Target, ribosomal RNA small subunit methyltransferase A: MARETQHARSAKNRGKNSGHQHKKQFGQNFLNNNQIIDRIVAAIRPQADDHMIEIGPGEAALTDPVIRIVKHLDIIEIDNDLIPQLKIKFASLPAFHLHHTDALRFDYAELLHTSDEQVRVVGNLPYNISSPLMFHLLKYAANITDMHFMLQKEVVERICAQPGGRQFGRLSVMMQYYCKTENLFDVGPENFTPAPKVDSAIVRLLPFKNKPLIADDEALFERFVRQCFTLKRKTLRNNLKGWLNEEQIEACGISASARSETLAVADFVKLCNYYRQHAPE

Starting minibinder, 91 residues: GRTQREWEREVRRKLQELFEALQDYLRINANISRRGFNEIEAEFFRSFFRNSAWALREARRDGIDLRPLRRIMREELRESRRYLERMRRRL

Folding the sequences together gives this model.
């Protein structure tokens, strides 16, 4: 009969140096509240027949409950030092599939069993790679049922912001063009040890099966939207110098004196499609 | 379902992968403290026994004779304990 012994946990190799501070030595600086972990898992609603992808498991707080429910969990981790402990925890479980690679460069089509398979994505993402990673994942949107991420609250607010709001910008337009976005709930600093300086939040992204708005050229659309937000606090006329003149903007039914953050996503699509059709070179 | 031979290969392979991960961990963490060593040792055995129990339950559903699987588990456990004793002496 196996007996559970004192937990050996590789919180950080260097945390072993002092030996006297329990929480700091074990590197338990992230989610330390099982009620919050349970709430996140309840929001995700993992199902037994799910094929899930987890990006950046960290200390595996979400990994442990999810992997025991789902049929197949692909885990993407770049940090060489975390690979052995993930294997120690989970390698004997049938759902465990570990990929030691860069999430930003990985070809997620390789994880699909058929060309029309639907997968679900979860992750706790640092904000510095979260935007490029989310855009990379959207290349596979046809195969993604939903995505759930824990991010800095400010990032979630920008993803979910509405036109006219202080936080509406390029990230808002691009994410909402591809997905229904939902800000689910905040996770305050008190749920971490030590407490970080900023709040976190959980976002749900639901890629559209039938996009309500169609940019004629999506690569151009991304560049066009980036241009619209280049000069903060400036009008469309100013941001679009060299792209569309005032008369062309007004021809789309949009005021050239408007600031970009006041426009609906549909307005950006209209302007970009007009540009594509009317720009000679 | 999987056959008896397929189950025996799968159980052995998975437990050996777990043991290799332990070896990799201790190689990467060559300066590990005694406390850190005790922690990874406990995590390893918790994973070993939890995953072994799962495998036995699933093999039973496939109608597999569990005695060879239990023998494989005992062999791998003994190897892991022997290794951990050697590594502990080097702390």
């Amino acid at each position: 009969m196996a007996r559970e012994t004192q937990h050996a946990r590789s919180a950080k190799n260097r945390g072993k140096n002092s030996g006297h501070q329990h929480k700091k030595q074990f590197g338990q600086n992230f989610l330390n509240n099982n009620q919050i972990i349970d709430r996140i898992v309840a929001a995700i609603r993992p199902q037994a027949d799910d094929h899930m992808i987890e990006i950046g498991p960290g200390e595996a707080a979400l990994t442990d409950p999810v992997i025991r429910i789902v049929k197949h969990l692909d885990i993407i981790e770049i940090d060489n030092d975390l690979i052995p402990q993930l294997k120690i925890k989970f390698a004997s479980l049938p759902a465990f599939h570990l990929h030691h690679t860069d999430a930003l460069r990985f070809d997620y089509a390789e994880l699909l069993h058929t060309s029309d398979e639907q997968v679900r994505v979860v992750g706790n993402l640092p904000y510095n790679i979260s935007s490029p990673l989310m855009f990379h994942l959207l290349k596979y949107a046809a195969n993604i049922t939903d995505m759930h991420f824990m991010l800095q609250k400010e990032v979630v607010e920008r993803i979910c912001a509405q036109p006219g709001g202080r936080q509406f910008g390029r990230l808002s337009v691009m994410m909402q063009y591809y997905c229904k976005t939902e800000n689910l709930f905040d996770v305050g600093p008190e749920n971490f040890t030590p407490a970080p300086k900023v709040d976190s939040a959980i976002v749900r992204l639901l890629p559209f099966k039938n996009k309500p708005l169609i940019a004629d050229d999506e690569a151009l659309f991304e560049r066009f939207v980036r241009q619209c937000f280049t000069l903060k606090r400036k009008t469309l006329r100013n941001n679009l110098k060299g792209w569309l003149n005032e008369e062309q903007i007004e021809a789309c039914g949009i005021s050239a004196s408007a600031r970009s953050e006041t426009l609906a996503v549909a307005d950006f699509v209209k302007l970009c499609n007009y540009y594509r059709q009317h720009a000679p070179e | 379902g999987r056959t008896q031979r397929e189950w025996e290969r799968e159980v052995r392979r998975k437990l050996q992968e777990l043991f290799e991960a332990l070896q990799d961990y201790l190689r990467i963490n060559a300066n590990i403290s005694r406390r850190g060593f005790n922690e990874i040792e406990a995590e390893f055995f918790r994973s070993f026994f939890r995953n072994s129990a799962w495998a036995l339950r699933e093999a039973r559903r496939d109608g597999i004779d569990l005695r060879p699987l239990r023998r494989i588990m005992r062999e791998e456990l003994r190897e892991s304990r022997r290794y951990l004793e050697r590594m502990r002496r080097r702390l």

The site centered on a helical stretch of the target, including P84, K87, I88 and K89, and the following loop from A91 to P94. All structures and binding effects described here were inferred by computation, not observed experimentally.

In the starting model, binder helix 1 set D24, Y25 and I28 against target P84, L18 and Y25 against target I88, and K14 against the loop. Helix 2 met target I88 and K89 through I40, E43 and S47, and the loop through N51 and W54. Each mutant was built on the incumbent, the best design at that point, and compared with it.

## Mutant 1: position 14

In simulations of the complex, the variant with K to M at position 14 bound far less favorably than the incumbent. On binder helix 1, K14 had rested against target S92 and hydrogen-bonded to the backbone of target L93. The mutant could not be placed reliably on the target. Methionine is similarly long but lacks the charged amino group, so loss of that polar tip was a plausible cause. K14 was kept.

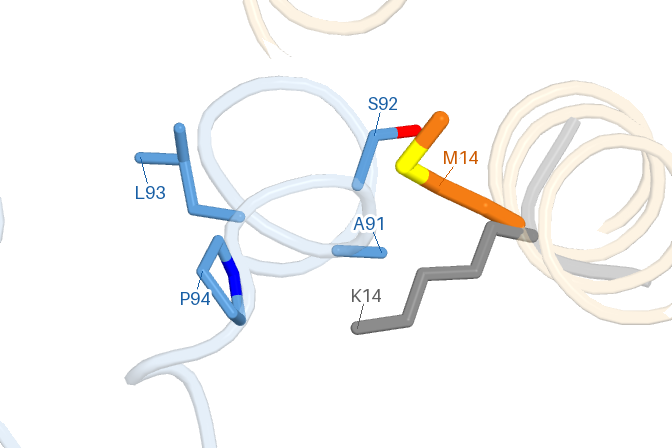
K to M at position 14, laid onto the earlier pose, with the old side chain in gray, the new one in orange and target A91, S92, L93 and P94 in blue. The close-ups each come from a single predicted structure, whose polar contacts are dashed; a bond that most other predictions lack is treated as absent in the text.

## Mutant 2: position 44

With F to E at position 44, the target was predicted to be held far more weakly. F44, on binder helix 2, had only grazed target I88, yet the mutant had no dependable binding geometry. So light a contact did not explain the loss. The ring may have supported the binder's own nonpolar packing, where a carboxylate would be costly to bury. F44 stayed.

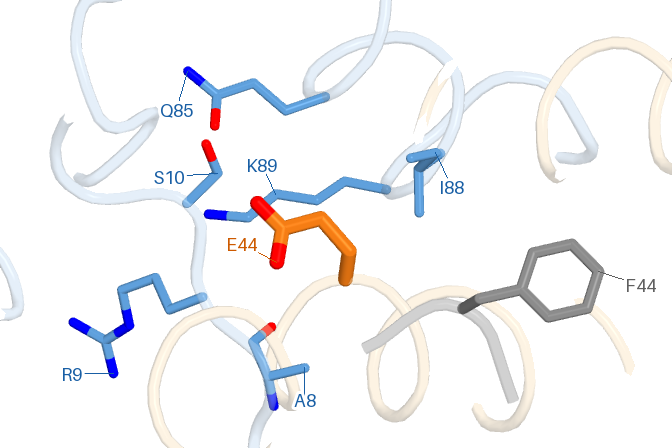
F to E at position 44, laid onto the earlier pose, with target A8, R9, S10, Q85, I88 and K89.

## Mutant 3: position 62

D to E at position 62 on the binder: predicted binding went up against the incumbent. Neither acid at this helix 2 position made a lasting target contact, but the pose shifted. Binder L22 now met target I88, I28 reached target D81, and R50 met target S92. Binder S47 lost its hydrogen bond to the target K89 backbone, and W54 left target P94. Glutamate suits a helix better than aspartate, which may have adjusted the interface indirectly. This mutant became the incumbent.

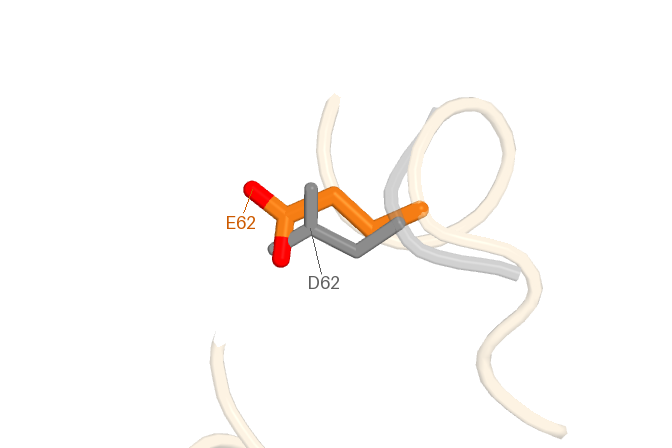
D to E at position 62, with the old binder laid onto the new pose and no target residue near enough to draw.

## Mutant 4: position 14

Carrying K to M at position 14, now alongside E62, the modelled complex appeared far less stable than the incumbent. Binder K14 had only brushed target A91 in this pose, but methionine again left the placement uncertain. The earlier hydrogen bond to target L93 therefore could not be the whole explanation, and lysine's charge or polarity may have mattered more broadly. The substitution was dropped.

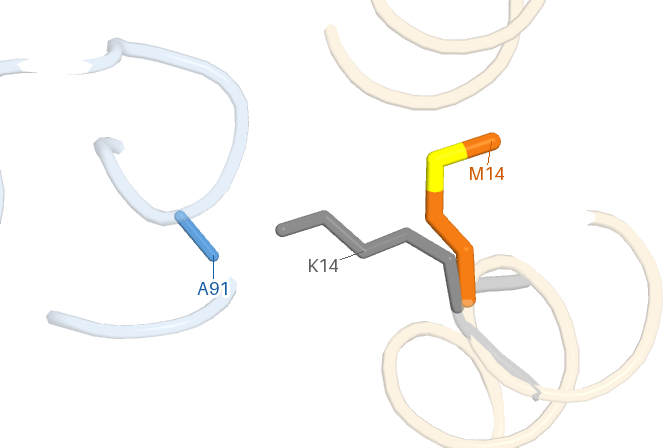
K to M at position 14, laid onto the earlier pose, with target A91.

## Mutant 5: position 24

In simulations, the variant with D to E at position 24 bound about as favorably as the incumbent. Both side chains lay against target P84 from binder helix 1. The extra methylene preserved the charge and found no new partner, so D24 was retained.

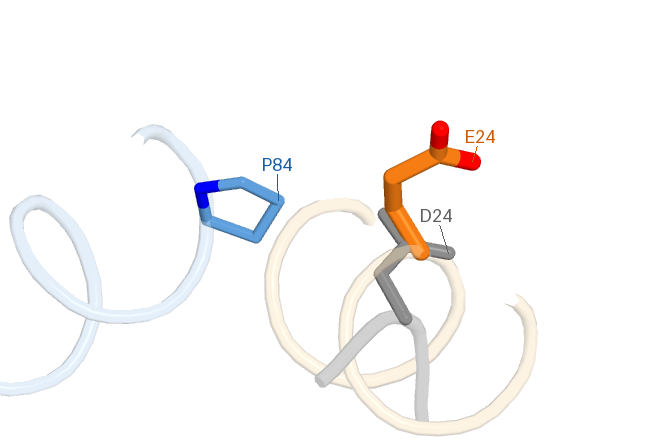
D to E at position 24, with target P84.

## Mutant 6: position 51

With N to Y at position 51, the target was expected to be held more tightly. Tyrosine kept the contact that asparagine had made with target S92, and binder W54, a turn further along helix 2, regained target P94. The broad ring may have seated this part of the helix better against the target loop. The mutant became the incumbent, carrying both E62 and Y51.

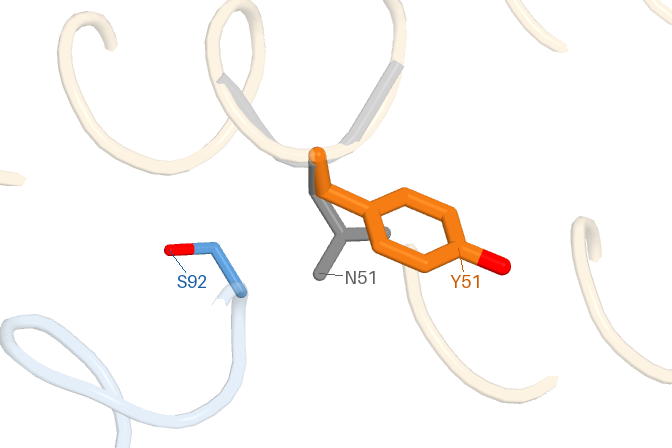
N to Y at position 51, with the old binder laid onto the new pose and target S92 drawn.

## Mutant 7: position 24

D to E at position 24, on the binder now containing Y51: computed binding was essentially flat. Either acid again leaned on target P84, suggesting that this contact was insensitive to a small change in reach. The incumbent stood.

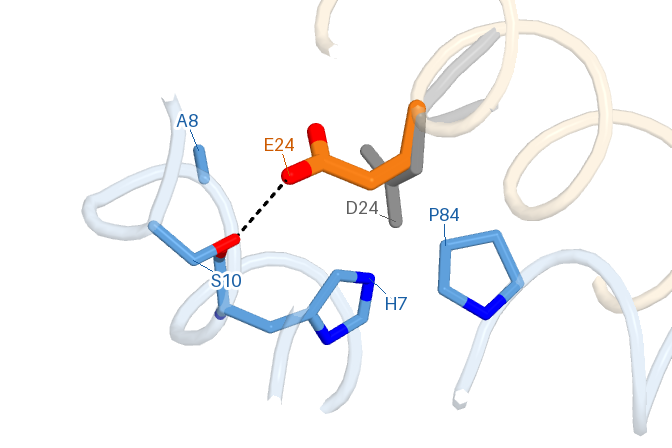
D to E at position 24, with the old binder laid onto the new pose and target H7, A8, S10 and P84 drawn.

## Mutant 8: position 25

Carrying Y to R at position 25, the modelled complex appeared far less stable than the incumbent. From binder helix 1, Y25 had covered target P84, Q85 and I88 and hydrogen-bonded to the backbone of target S18. No trustworthy arrangement emerged with arginine. Although it can donate hydrogen bonds, its flexible, charged side chain was probably a poor replacement for a ring lying on proline and isoleucine. Y25 was kept.

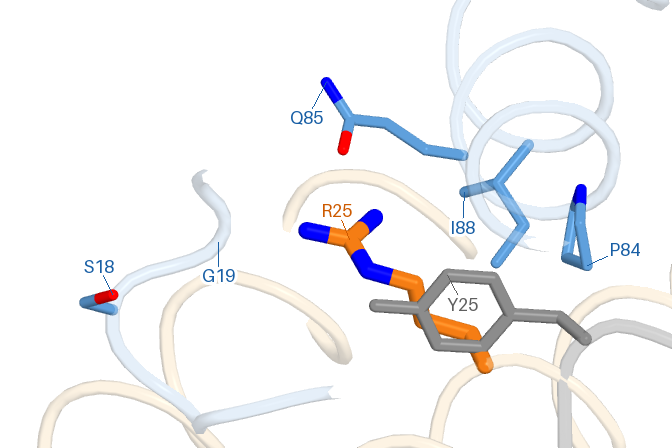
Y to R at position 25, with target S18, G19, P84, Q85 and I88.

## Mutant 9: position 35

In simulations, the variant with R to E at position 35 bound about as well as the incumbent. The pose moved, but neither residue on binder helix 2 engaged the target consistently, which may explain why reversing the charge was tolerated. R35 remained.

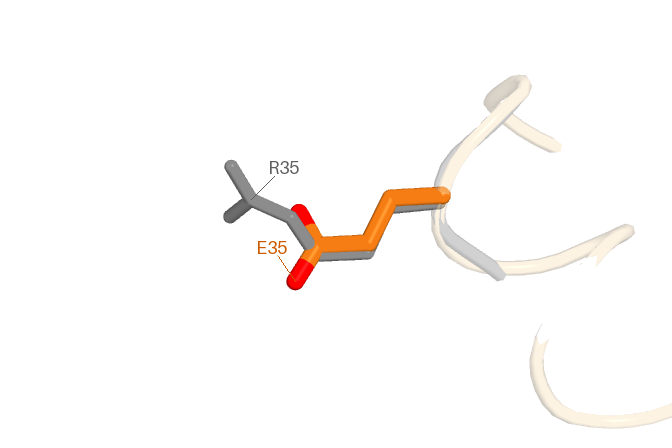
R to E at position 35, with the old binder laid onto the new pose and no target residue close enough to show.

## Mutant 10: position 30

With A to P at position 30, the target was predicted to be held about equally tightly. This binder loop position had no persistent target contact before or after. The loop apparently accommodated proline's restricted backbone without benefiting from it, and A30 stayed.

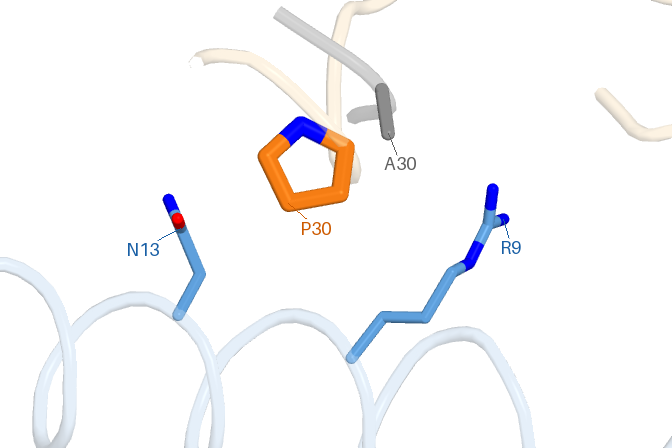
A to P at position 30, with target R9 and N13.

## Mutant 11: position 30

A to H at position 30 on the binder: predicted binding stayed roughly level with the incumbent. The larger, polar histidine found no regular partner on the target either, consistent with a permissive loop position. It was not carried forward.

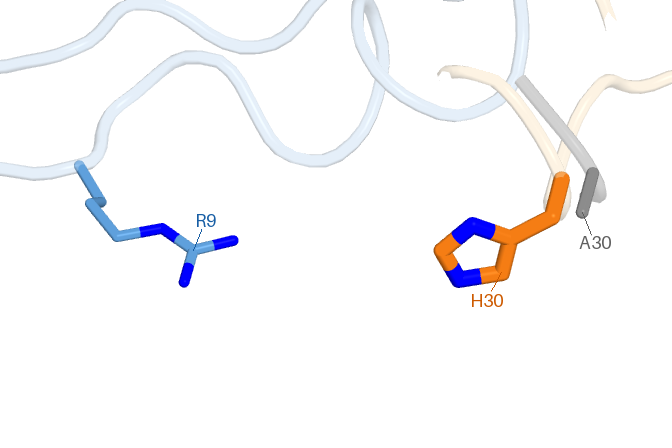
A to H at position 30, with target R9.

## Mutant 12: position 18

Carrying L to K at position 18, the computed complex appeared far less stable than the incumbent. L18, on binder helix 1, had made only glancing contacts with target K87, I88, A91 and S92, but the lysine mutant could not be positioned with confidence. A partly buried positive charge near target K87 may have been unfavorable, or the binder's own packing may have suffered. L18 was retained.

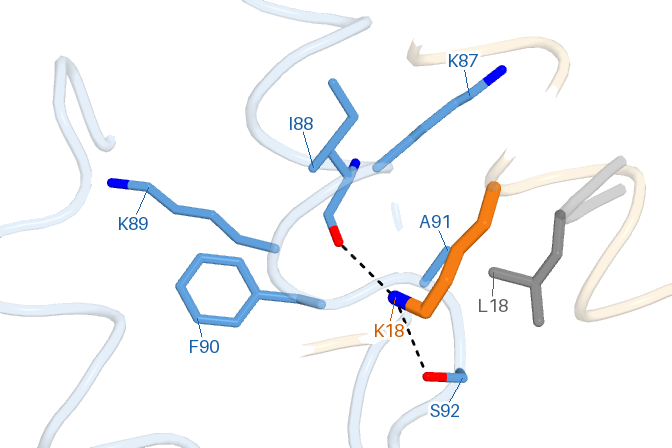
L to K at position 18, with target K87, I88, K89, F90, A91 and S92.

## Mutant 13: position 43

In simulations, the variant with E to V at position 43 bound about as favorably as the incumbent. Both residues on binder helix 2 rested against target I88 and K89. Removing the acid beside K89 made little difference, suggesting that the contact relied more on side-chain carbons than on charge. E43 stayed.

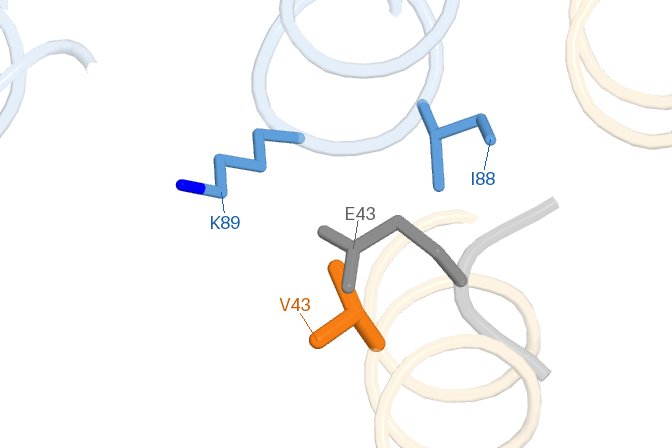
E to V at position 43, with target I88 and K89.

## Mutant 14: position 40

With I to W at position 40, the target was expected to be held about as tightly as before. I40, on binder helix 2, had contacted target I88, and tryptophan extended this to target Q85 and K89. The wider footprint brought no clear gain, for reasons the contacts did not reveal. I40 was kept.

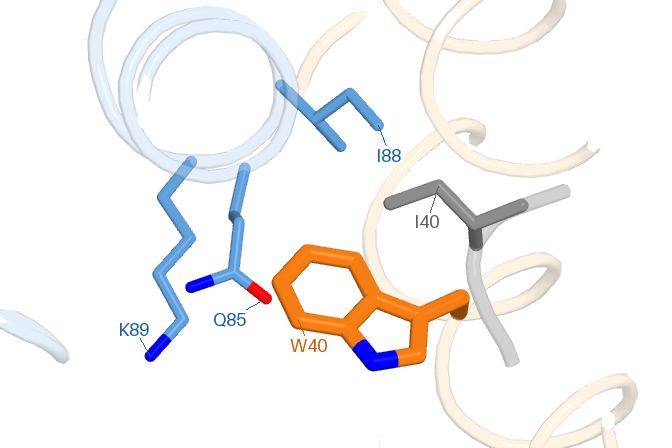
I to W at position 40, with target Q85, I88 and K89.

## Final design

The best design carried D to E at position 62 and N to Y at position 51. It was predicted to bind far better than the start, with a confidently modelled interface.

Final sequence: GRTQREWEREVRRKLQELFEALQDYLRINANISRRGFNEIEAEFFRSFFRYSAWALREARREGIDLRPLRRIMREELRESRRYLERMRRRL

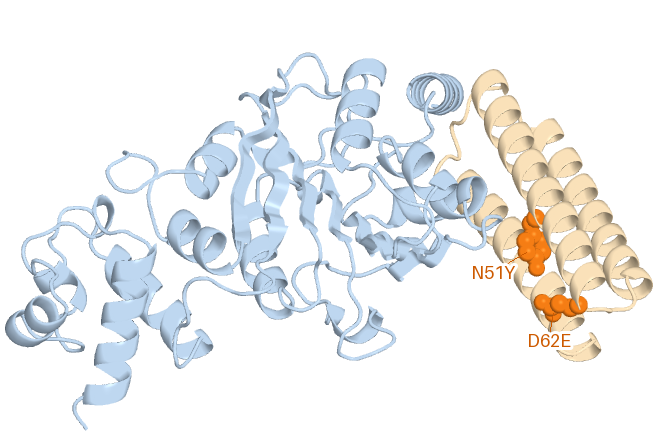
The whole final complex, with the target in pale blue, the binder in pale orange and the substituted side chains E62 and Y51 as orange spheres.

The predictions favored a binder that covered target P84 and I88 with nonpolar surface and offered hydrogen bonds to nearby backbone. On helix 1, that meant aromatic Y25, which also bonded to target S18, among aliphatic L18, A21, L22 and I28, with K14 bonding to target A91. On helix 2, I40 and E43 lay against target I88, and the small, polar S47 bonded to the backbone of target I88 and K89. Aromatic Y51 and W54 met the target loop at S92 and P94, respectively. Away from the interface, glutamate was preferred to aspartate at position 62.

The predictions argued against putting charged residues in place of binder L18, Y25 or F44, or methionine in place of K14, even where direct contact looked slight. Binder positions 24, 30, 35, 40 and 43 tolerated the substitutions tried but gained nothing clear from them.